# Mutating a nanobody against UbiT

The target is the ubiquinone biosynthesis accessory factor UbiT from Gammaproteobacteria.

Target sequence: MFRLNPDLLFAPFAVLPQRPLAFALAAVLNRALVRERAAGELAFLQGRVFGVVLRDTPVRLAISLRRGRFVAAPAARPDAWVSARLEDYLALIEQRQDPDTLFFQRRLVMSGDTDLGLEVKNLLDRVDPEALPWPLPELMYLGRQLRALAARGKRALAG

Starting nanobody, numbered sequentially rather than by an antibody scheme: QVQLQESGGGLVQPGGSLRLSCAASGDISSINSVGWYRQAPGHQRELVAVKNTGGGPGYTESVKGRFTISRDNARKMVYLQMNSLKPEDTAVYYCNALKYGDPDYPEEDVDYWGQGTQVTVSS

The two are predicted to dock like this:
Amino acid sequence: MFRLNPDLLFAPFAVLPQRPLAFALAAVLNRALVRERAAGELAFLQGRVFGVVLRDTPVRLAISLRRGRFVAAPAARPDAWVSARLEDYLALIEQRQDPDTLFFQRRLVMSGDTDLGLEVKNLLDRVDPEALPWPLPELMYLGRQLRALAARGKRALAG
Amino acid sequence: QVQLQESGGGLVQPGGSLRLSCAASGDISSINSVGWYRQAPGHQRELVAVKNTGGGPGYTESVKGRFTISRDNARKMVYLQMNSLKPEDTAVYYCNALKYGDPDYPEEDVDYWGQGTQVTVSS
Repeated sequence: MFRLNPDLLFAPFAVLPQRPLAFALAAVLNRALVRERAAGELAFLQGRVFGVVLRDTPVRLAISLRRGRFVAAPAARPDAWVSARLEDYLALIEQRQDPDTLFFQRRLVMSGDTDLGLEVKNLLDRVDPEALPWPLPELMYLGRQLRALAARGKRALAG
Repeated sequence: QVQLQESGGGLVQPGGSLRLSCAASGDISSINSVGWYRQAPGHQRELVAVKNTGGGPGYTESVKGRFTISRDNARKMVYLQMNSLKPEDTAVYYCNALKYGDPDYPEEDVDYWGQGTQVTVSS
């Protein structure tokens, strides 16, 4: 009767307040992109709101730029947004997948302002996964382990 | 509301080239994805090329390096330049445009399709 469902493995994220998650994303971006922030290369985001949707969960996050820093923003009515499953986001950050392939497969969807979307894609391409700040590598490791467990359980149940 | 109409198909020799055009009418400012699909007799419609907001163009493996998709918003046109055509490229080619709605309301996503244009590469 009970089936192991990847959505159930992400259930704790579904009950978390969205604002702290957006705060965490902003903190990661501020540390991961310190050079770009110092160089003023992020002006394209000034006064704009970019949304992040995790398609396999109810998580909806938004970030903006204020005084040269990434900040959490309300997720309603972003100027542009990106939508994908969590694993696909991780694959992009870890450079295990080509963004154009994910766009081709409709696994990665970008909506809204095209210039904003392109600049955000460029930022994702520049993030070095080995330079990610604590605790993001540990959380990504945990997430991979949970997905592997879910996949193992699904194979056992499918029989 | 968006309406699409393809043109530029025809009969061509192997190794030849064609440029397909897709004229859009209506409000295209909300169109986040444009693409070309094809359907050969007895086969399912397959994605050939796509250009998405925020991404570079994508192509199915069999046409990479030979086909080029482009979009001209000022003229409301989508193009597919097809070079080095092969008999297996013979199909009806369809223009597609997609508006992605609010992520919380997937039913707001709207696909628009053209009527198709025949491309025949003689064998």

All structures and binding effects described here are predicted by computation, and none has been measured.

## Round 1: S33E/N96Y

The double mutation S33E/N96Y is expected to hurt, so the starting design remains the parent. In that design, binder S33 in CDR1 grazes target R106, while binder N96 in CDR3 hydrogen-bonds to it. Glutamate could in principle pair with arginine, but a bulky tyrosine may spoil the existing bond. The variant cannot be placed reliably, and the two effects cannot be separated.

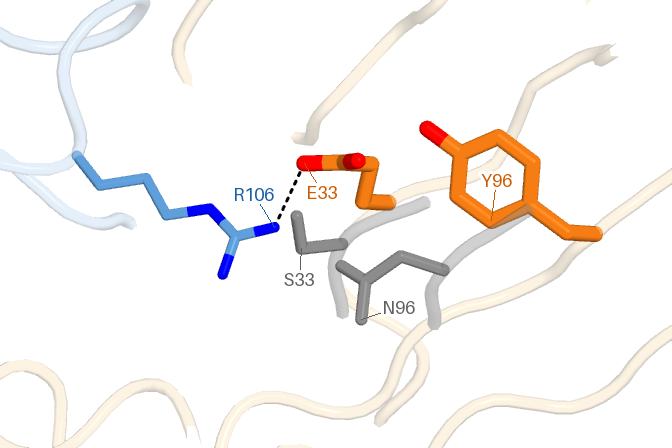
S33E/N96Y near target R106, with old side chains in gray, new ones in orange and target residues in blue. Each close-up shows one of several predicted models, with close polar atoms joined by dashes; the text goes by what most predictions agree on, which may be fewer bonds.

## Round 2: G101F

G101F comes out behind in the prediction and is dropped. This CDR3 glycine only brushes target W81. An aromatic neighbour might seem to suit tryptophan, yet no dependable binding arrangement emerges. The loop may need glycine's flexibility or lack room for a ring.

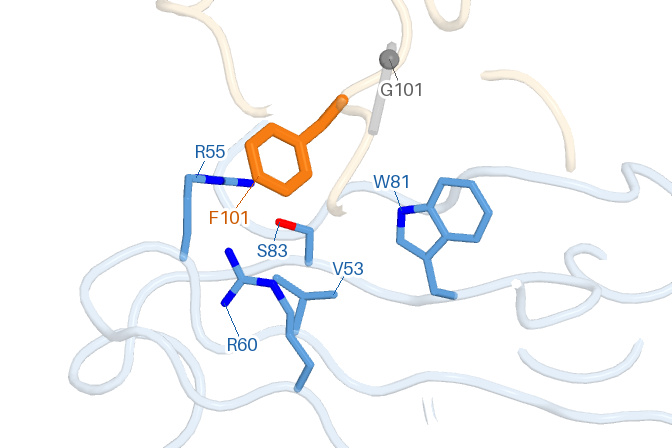
G101F with target V53, R55, R60, W81 and S83.

## Round 3: T53Y/G55F/P103R

With T53Y/G55F/P103R, the modelled interface improves, and this variant becomes the parent. In CDR2, binder T53 rested against target M110 and T114. Tyrosine keeps those contacts, extends to S111, G112 and G117, and hydrogen-bonds to the backbone of G112 and D113. Binder G55 hardly reached the target, whereas phenylalanine lies against its F103, M110, L118 and K121, a largely nonpolar surface suited to a ring.

In CDR3, binder P103 sat against target V53 and W81, but arginine merely skims A76, R77 and P78. The nanobody also shifts: its D109 gains a salt bridge to target R55, its D104 loses one to target R60, and its G56 loses a backbone hydrogen bond to target D100. The aromatic packing plausibly drives the gain, though this round isolates no single mutation.

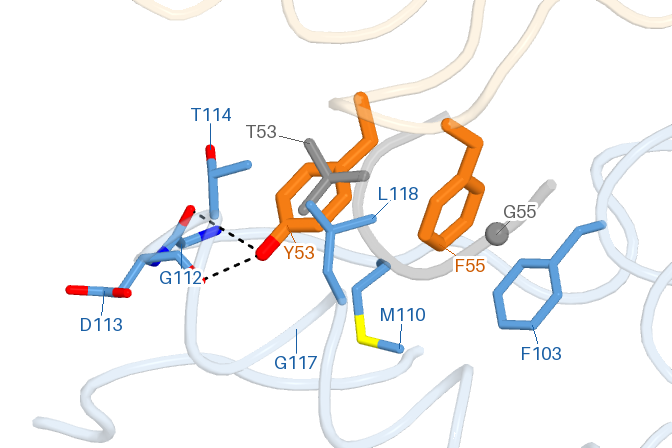
T53Y and G55F with target F103, M110, G112, D113, T114, G117 and L118.

## Round 4: G58Q

G58Q is expected to hurt badly and is not kept. Binder G58, in CDR2, makes slight contact with target F104. The glutamine variant has no trustworthy placement, which suggests that there is little space for a side chain beside this helix.

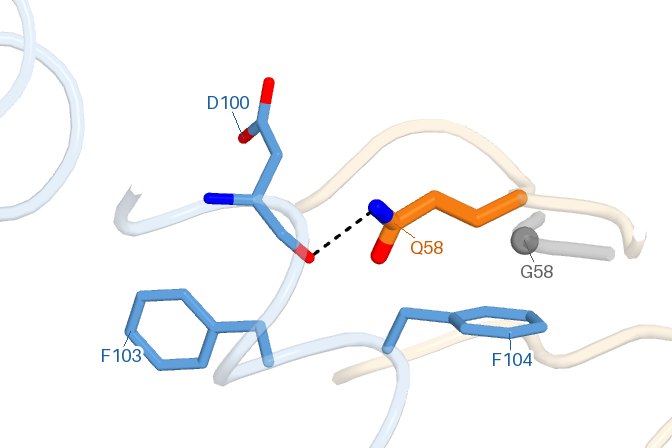
G58Q with target D100, F103 and F104.

## Round 5: Y53N

The modelled interface deteriorates sharply with Y53N, leaving the parent unchanged. Binder Y53 spans the target's M110 strand, G112 loop and T114 helix. Asparagine can form hydrogen bonds but probably cannot cover that surface, and the variant's position on the target becomes uncertain.

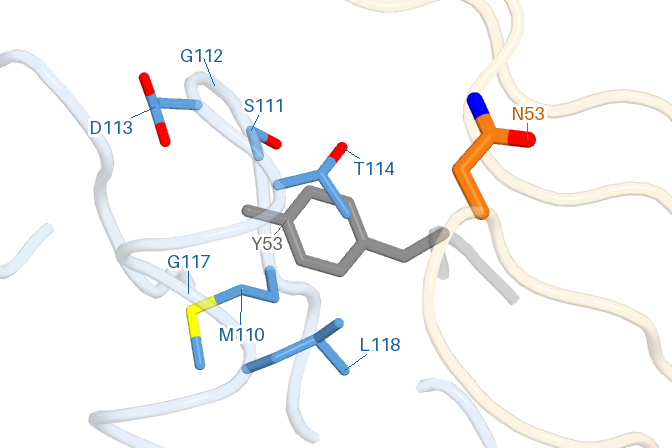
Y53N laid onto the parent's pose, with target M110 to T114, G117 and L118.

## Round 6: Y53S

Y53S comes out far behind in the prediction and is discarded. Serine retains a hydroxyl but lacks the ring that packs around target M110 and T114, and no clear docking results. Together with Y53N, this suggests that the parent needs tyrosine's size and reach as well as its polarity.

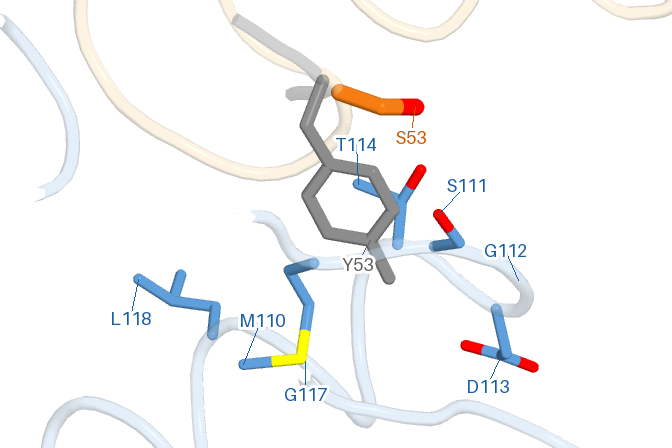
Y53S with target M110 to T114, G117 and L118.

## Round 7: G54M/G58Y

Combining G54M/G58Y is expected to hurt greatly, so the parent stays. Both CDR2 glycines sit at the edge of contact, G54 by target T114 and L118, and G58 by target F104. Large side chains may crowd these helices or reshape the loop, but without a reliable complex neither explanation can be checked.

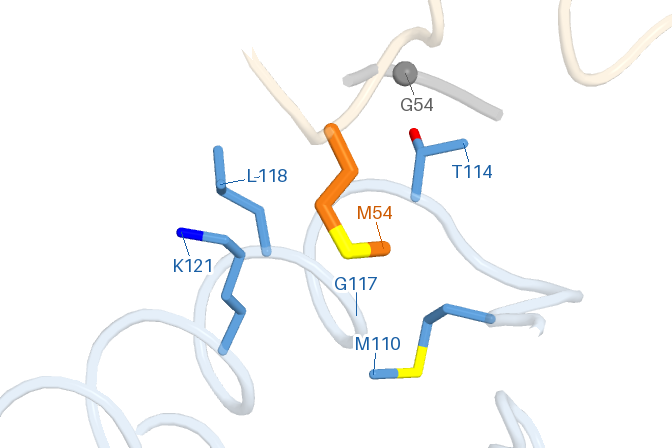
G54M with target M110, T114, G117, L118 and K121.

## Round 8: N96G/P106A

Under N96G/P106A, the modelled interface deteriorates severely, and the pair is rejected. Glycine removes the amide through which binder N96 bonds to target R106. Binder P106 only grazes target V53 and R60, but its ring may stiffen CDR3. Either loss could explain why the variant finds no well-defined position.

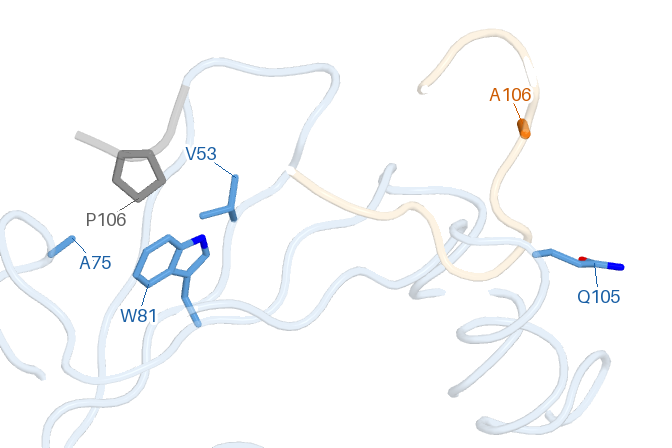
P106A laid onto the parent's pose, with target V53, A75, W81 and Q105.

## Round 9: Y53T/G58M/Y105F

Y53T/G58M/Y105F comes out well behind in the prediction and is set aside. The variant, which cannot be docked with confidence, gives up the binder's Y53 ring and adds bulk beside target F104. Both echo earlier setbacks, so little can be inferred about removing the hydroxyl from binder Y105, a CDR3 residue in light contact with target R60.

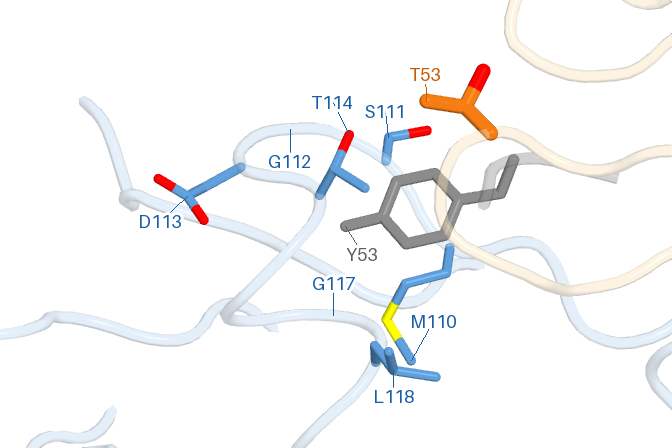
Y53T with target M110 to T114, G117 and L118.

## Round 10: G35D/Y100F

G35D/Y100F is expected to hurt substantially, and neither mutation is retained. Binder G35 in CDR1 lies just within reach of target R106, and binder Y100 in CDR3 leans on target S111. Aspartate may put a charge in a cramped spot, while phenylalanine loses a hydroxyl. The resulting model is too uncertain to show which matters.

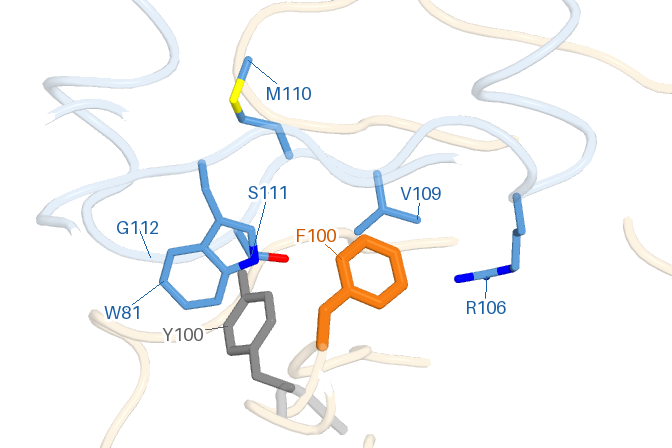
Y100F with target W81, R106, V109, M110, S111 and G112.

## Round 11: N52Y/F55L

The modelled interface deteriorates markedly with N52Y/F55L, so the parent is kept. Binder N52 in CDR2 hydrogen-bonds to the backbone of target F103, a bond that the much longer tyrosine is unlikely to preserve. Leucine at binder position 55 stays hydrophobic but may cover target F103, M110 and L118 less fully. No credible placement is available to separate these possibilities.

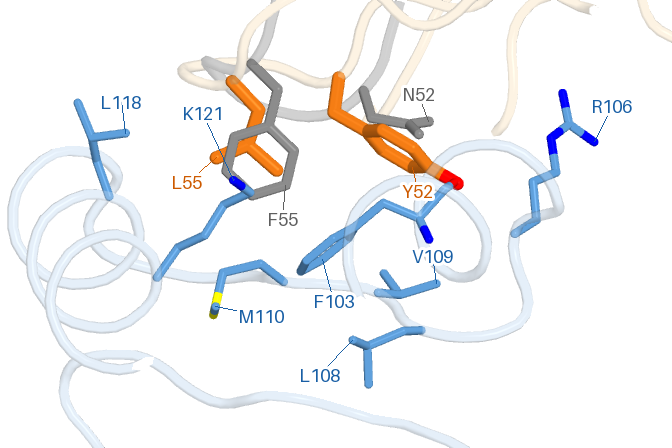
N52Y/F55L with target F103, R106, L108, V109, M110, L118 and K121.

## Round 12: N52T/G54P

In the prediction, N52T/G54P comes out far behind and goes no further. Threonine may be too short to replace the bond from binder N52 to target F103. Proline restricts the CDR2 backbone near target T114 and L118, perhaps displacing the aromatics on either side. The variant's binding geometry is unresolved.

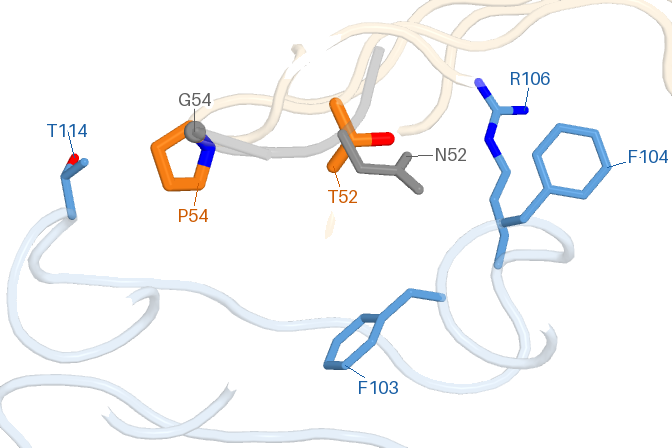
N52T/G54P with target F103, F104, R106 and T114.

## Round 13: S33V/V50P/D109P

S33V/V50P/D109P is expected to hurt a great deal and is abandoned. In the parent, binder S33 hydrogen-bonds to target R106, binder V50 contacts target F104, and binder D109 forms a salt bridge with target R55. The mutations remove both polar groups, and the prolines may distort CDR2 and CDR3. With no dependable complex, the cause cannot be narrowed down.

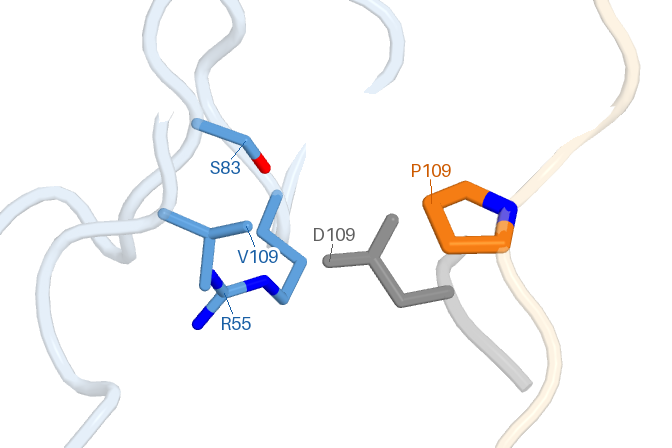
D109P laid onto the parent's pose, with target R55, S83 and V109.

## Round 14: F55I/Y100H/P106E

With F55I/Y100H/P106E, the modelled interface deteriorates, and the parent again stands. Isoleucine replaces the binder's ring against target F103 and M110, histidine alters the contact with target S111, and glutamate replaces the CDR3 proline near target V53 and R60. Reduced packing or a looser loop could be responsible, but the variant's placement is too doubtful to tell.

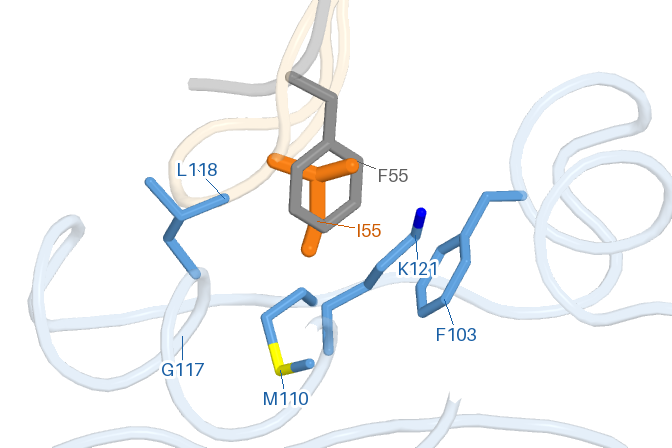
F55I with target F103, M110, G117, L118 and K121.

## Round 15: E107S/D109R

E107S/D109R comes out ahead in the prediction and becomes the parent. Neither glutamate nor serine at binder position 107 holds a lasting target contact in this round. Binder R109 gives up the aspartate's salt bridge and brings positive charge near target R55 and R106, but it hydrogen-bonds to the latter's backbone.

Elsewhere in CDR3, binder Y100 gains packing and a hydrogen bond with target S83, and binder Y105 settles against target V53. Charge alone would argue against this result, so a better-seated loop may outweigh the repulsion. Neither mutation can be credited separately.

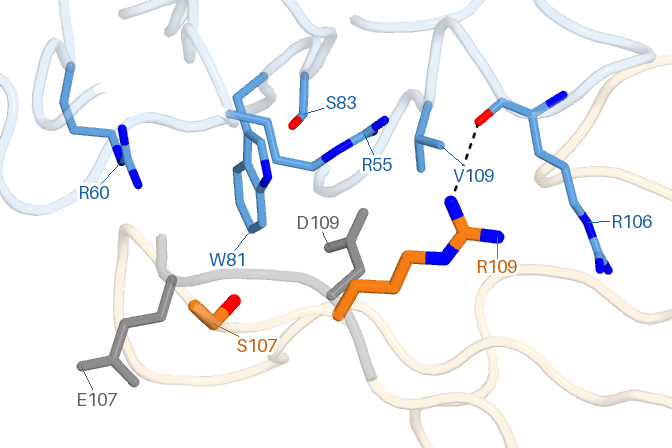
E107S/D109R with target R55, R60, W81, S83, R106 and V109.

## Round 16: Y100T

Y100T is expected to help and is carried forward. Binder Y100 lay against target S83 and V109 and hydrogen-bonded to S83, whereas threonine bonds to target S111. Binder N32 also gains a hydrogen bond to S111, and binder R103 now rests against target R77 and bonds to its backbone. Meanwhile, binder Y105 loses contact with target V53, P78 and W81. The smaller side chain probably lets CDR3 settle differently while keeping a hydroxyl at the interface.

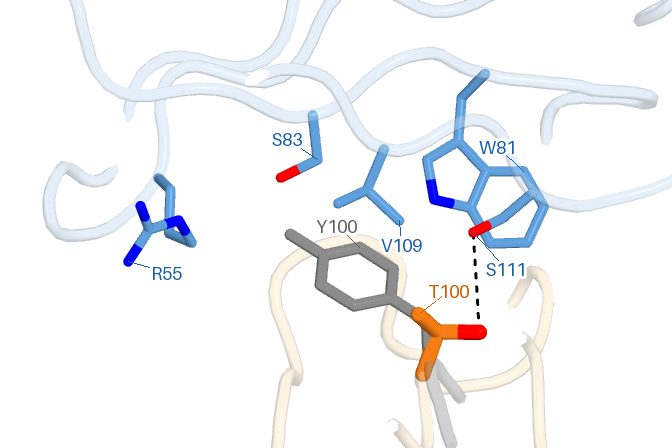
Y100T with target R55, W81, S83, V109 and S111.

## The resulting design

The best design carries T53Y/G55F/Y100T/P103R/E107S/D109R. It comes out far ahead of the start in the prediction, although its modelled interface is only moderately confident.

Its sequence: QVQLQESGGGLVQPGGSLRLSCAASGDISSINSVGWYRQAPGHQRELVAVKNYGFGPGYTESVKGRFTISRDNARKMVYLQMNSLKPEDTAVYYCNALKTGDRDYPSERVDYWGQGTQVTVSS

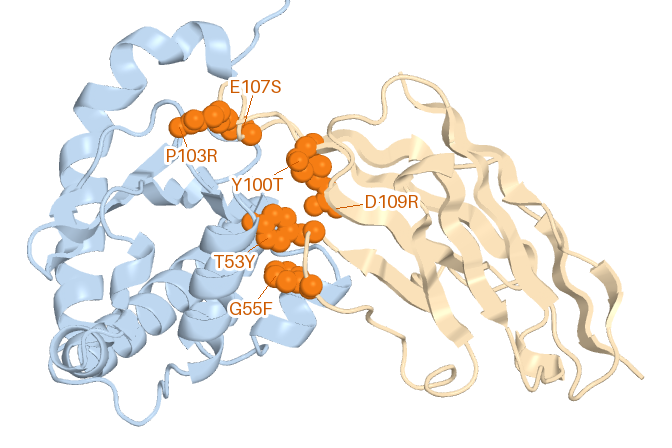
The whole final complex, with the target in pale blue, the binder in pale orange and side chains that differ from the start as orange spheres.

## What UbiT wants from a binder

The predictions favor aromatic side chains in CDR2. Tyrosine at binder position 53, the best-supported choice, covers the surface around target M110 and T114 and bonds to the backbone of G112 and D113. Phenylalanine at binder position 55 fits among target F103, M110, L118 and K121. Binder L47 and V50 supply nonpolar contact with target F104.

Around target R106, the favored arrangement is a set of neutral hydrogen-bond partners: binder S33, Y37, N52, N96 and the V34 backbone. Target S111 pairs with the small polar binder residues N32 and T100.

For the rest of CDR3, the models favor a mixed surface. Binder R103 and D104 form salt bridges with target D79 and R77, respectively. Binder L98 meets target V109, binder P106 meets target W81, and binder S107 and R109 hydrogen-bond to target R60 and the R106 backbone, respectively.

The predictions most clearly disfavor shrinking binder Y53 or enlarging binder G58 or G101. Replacing binder N52, G54, F55, N96 or P106 also looks risky, although those changes were tested only in combinations.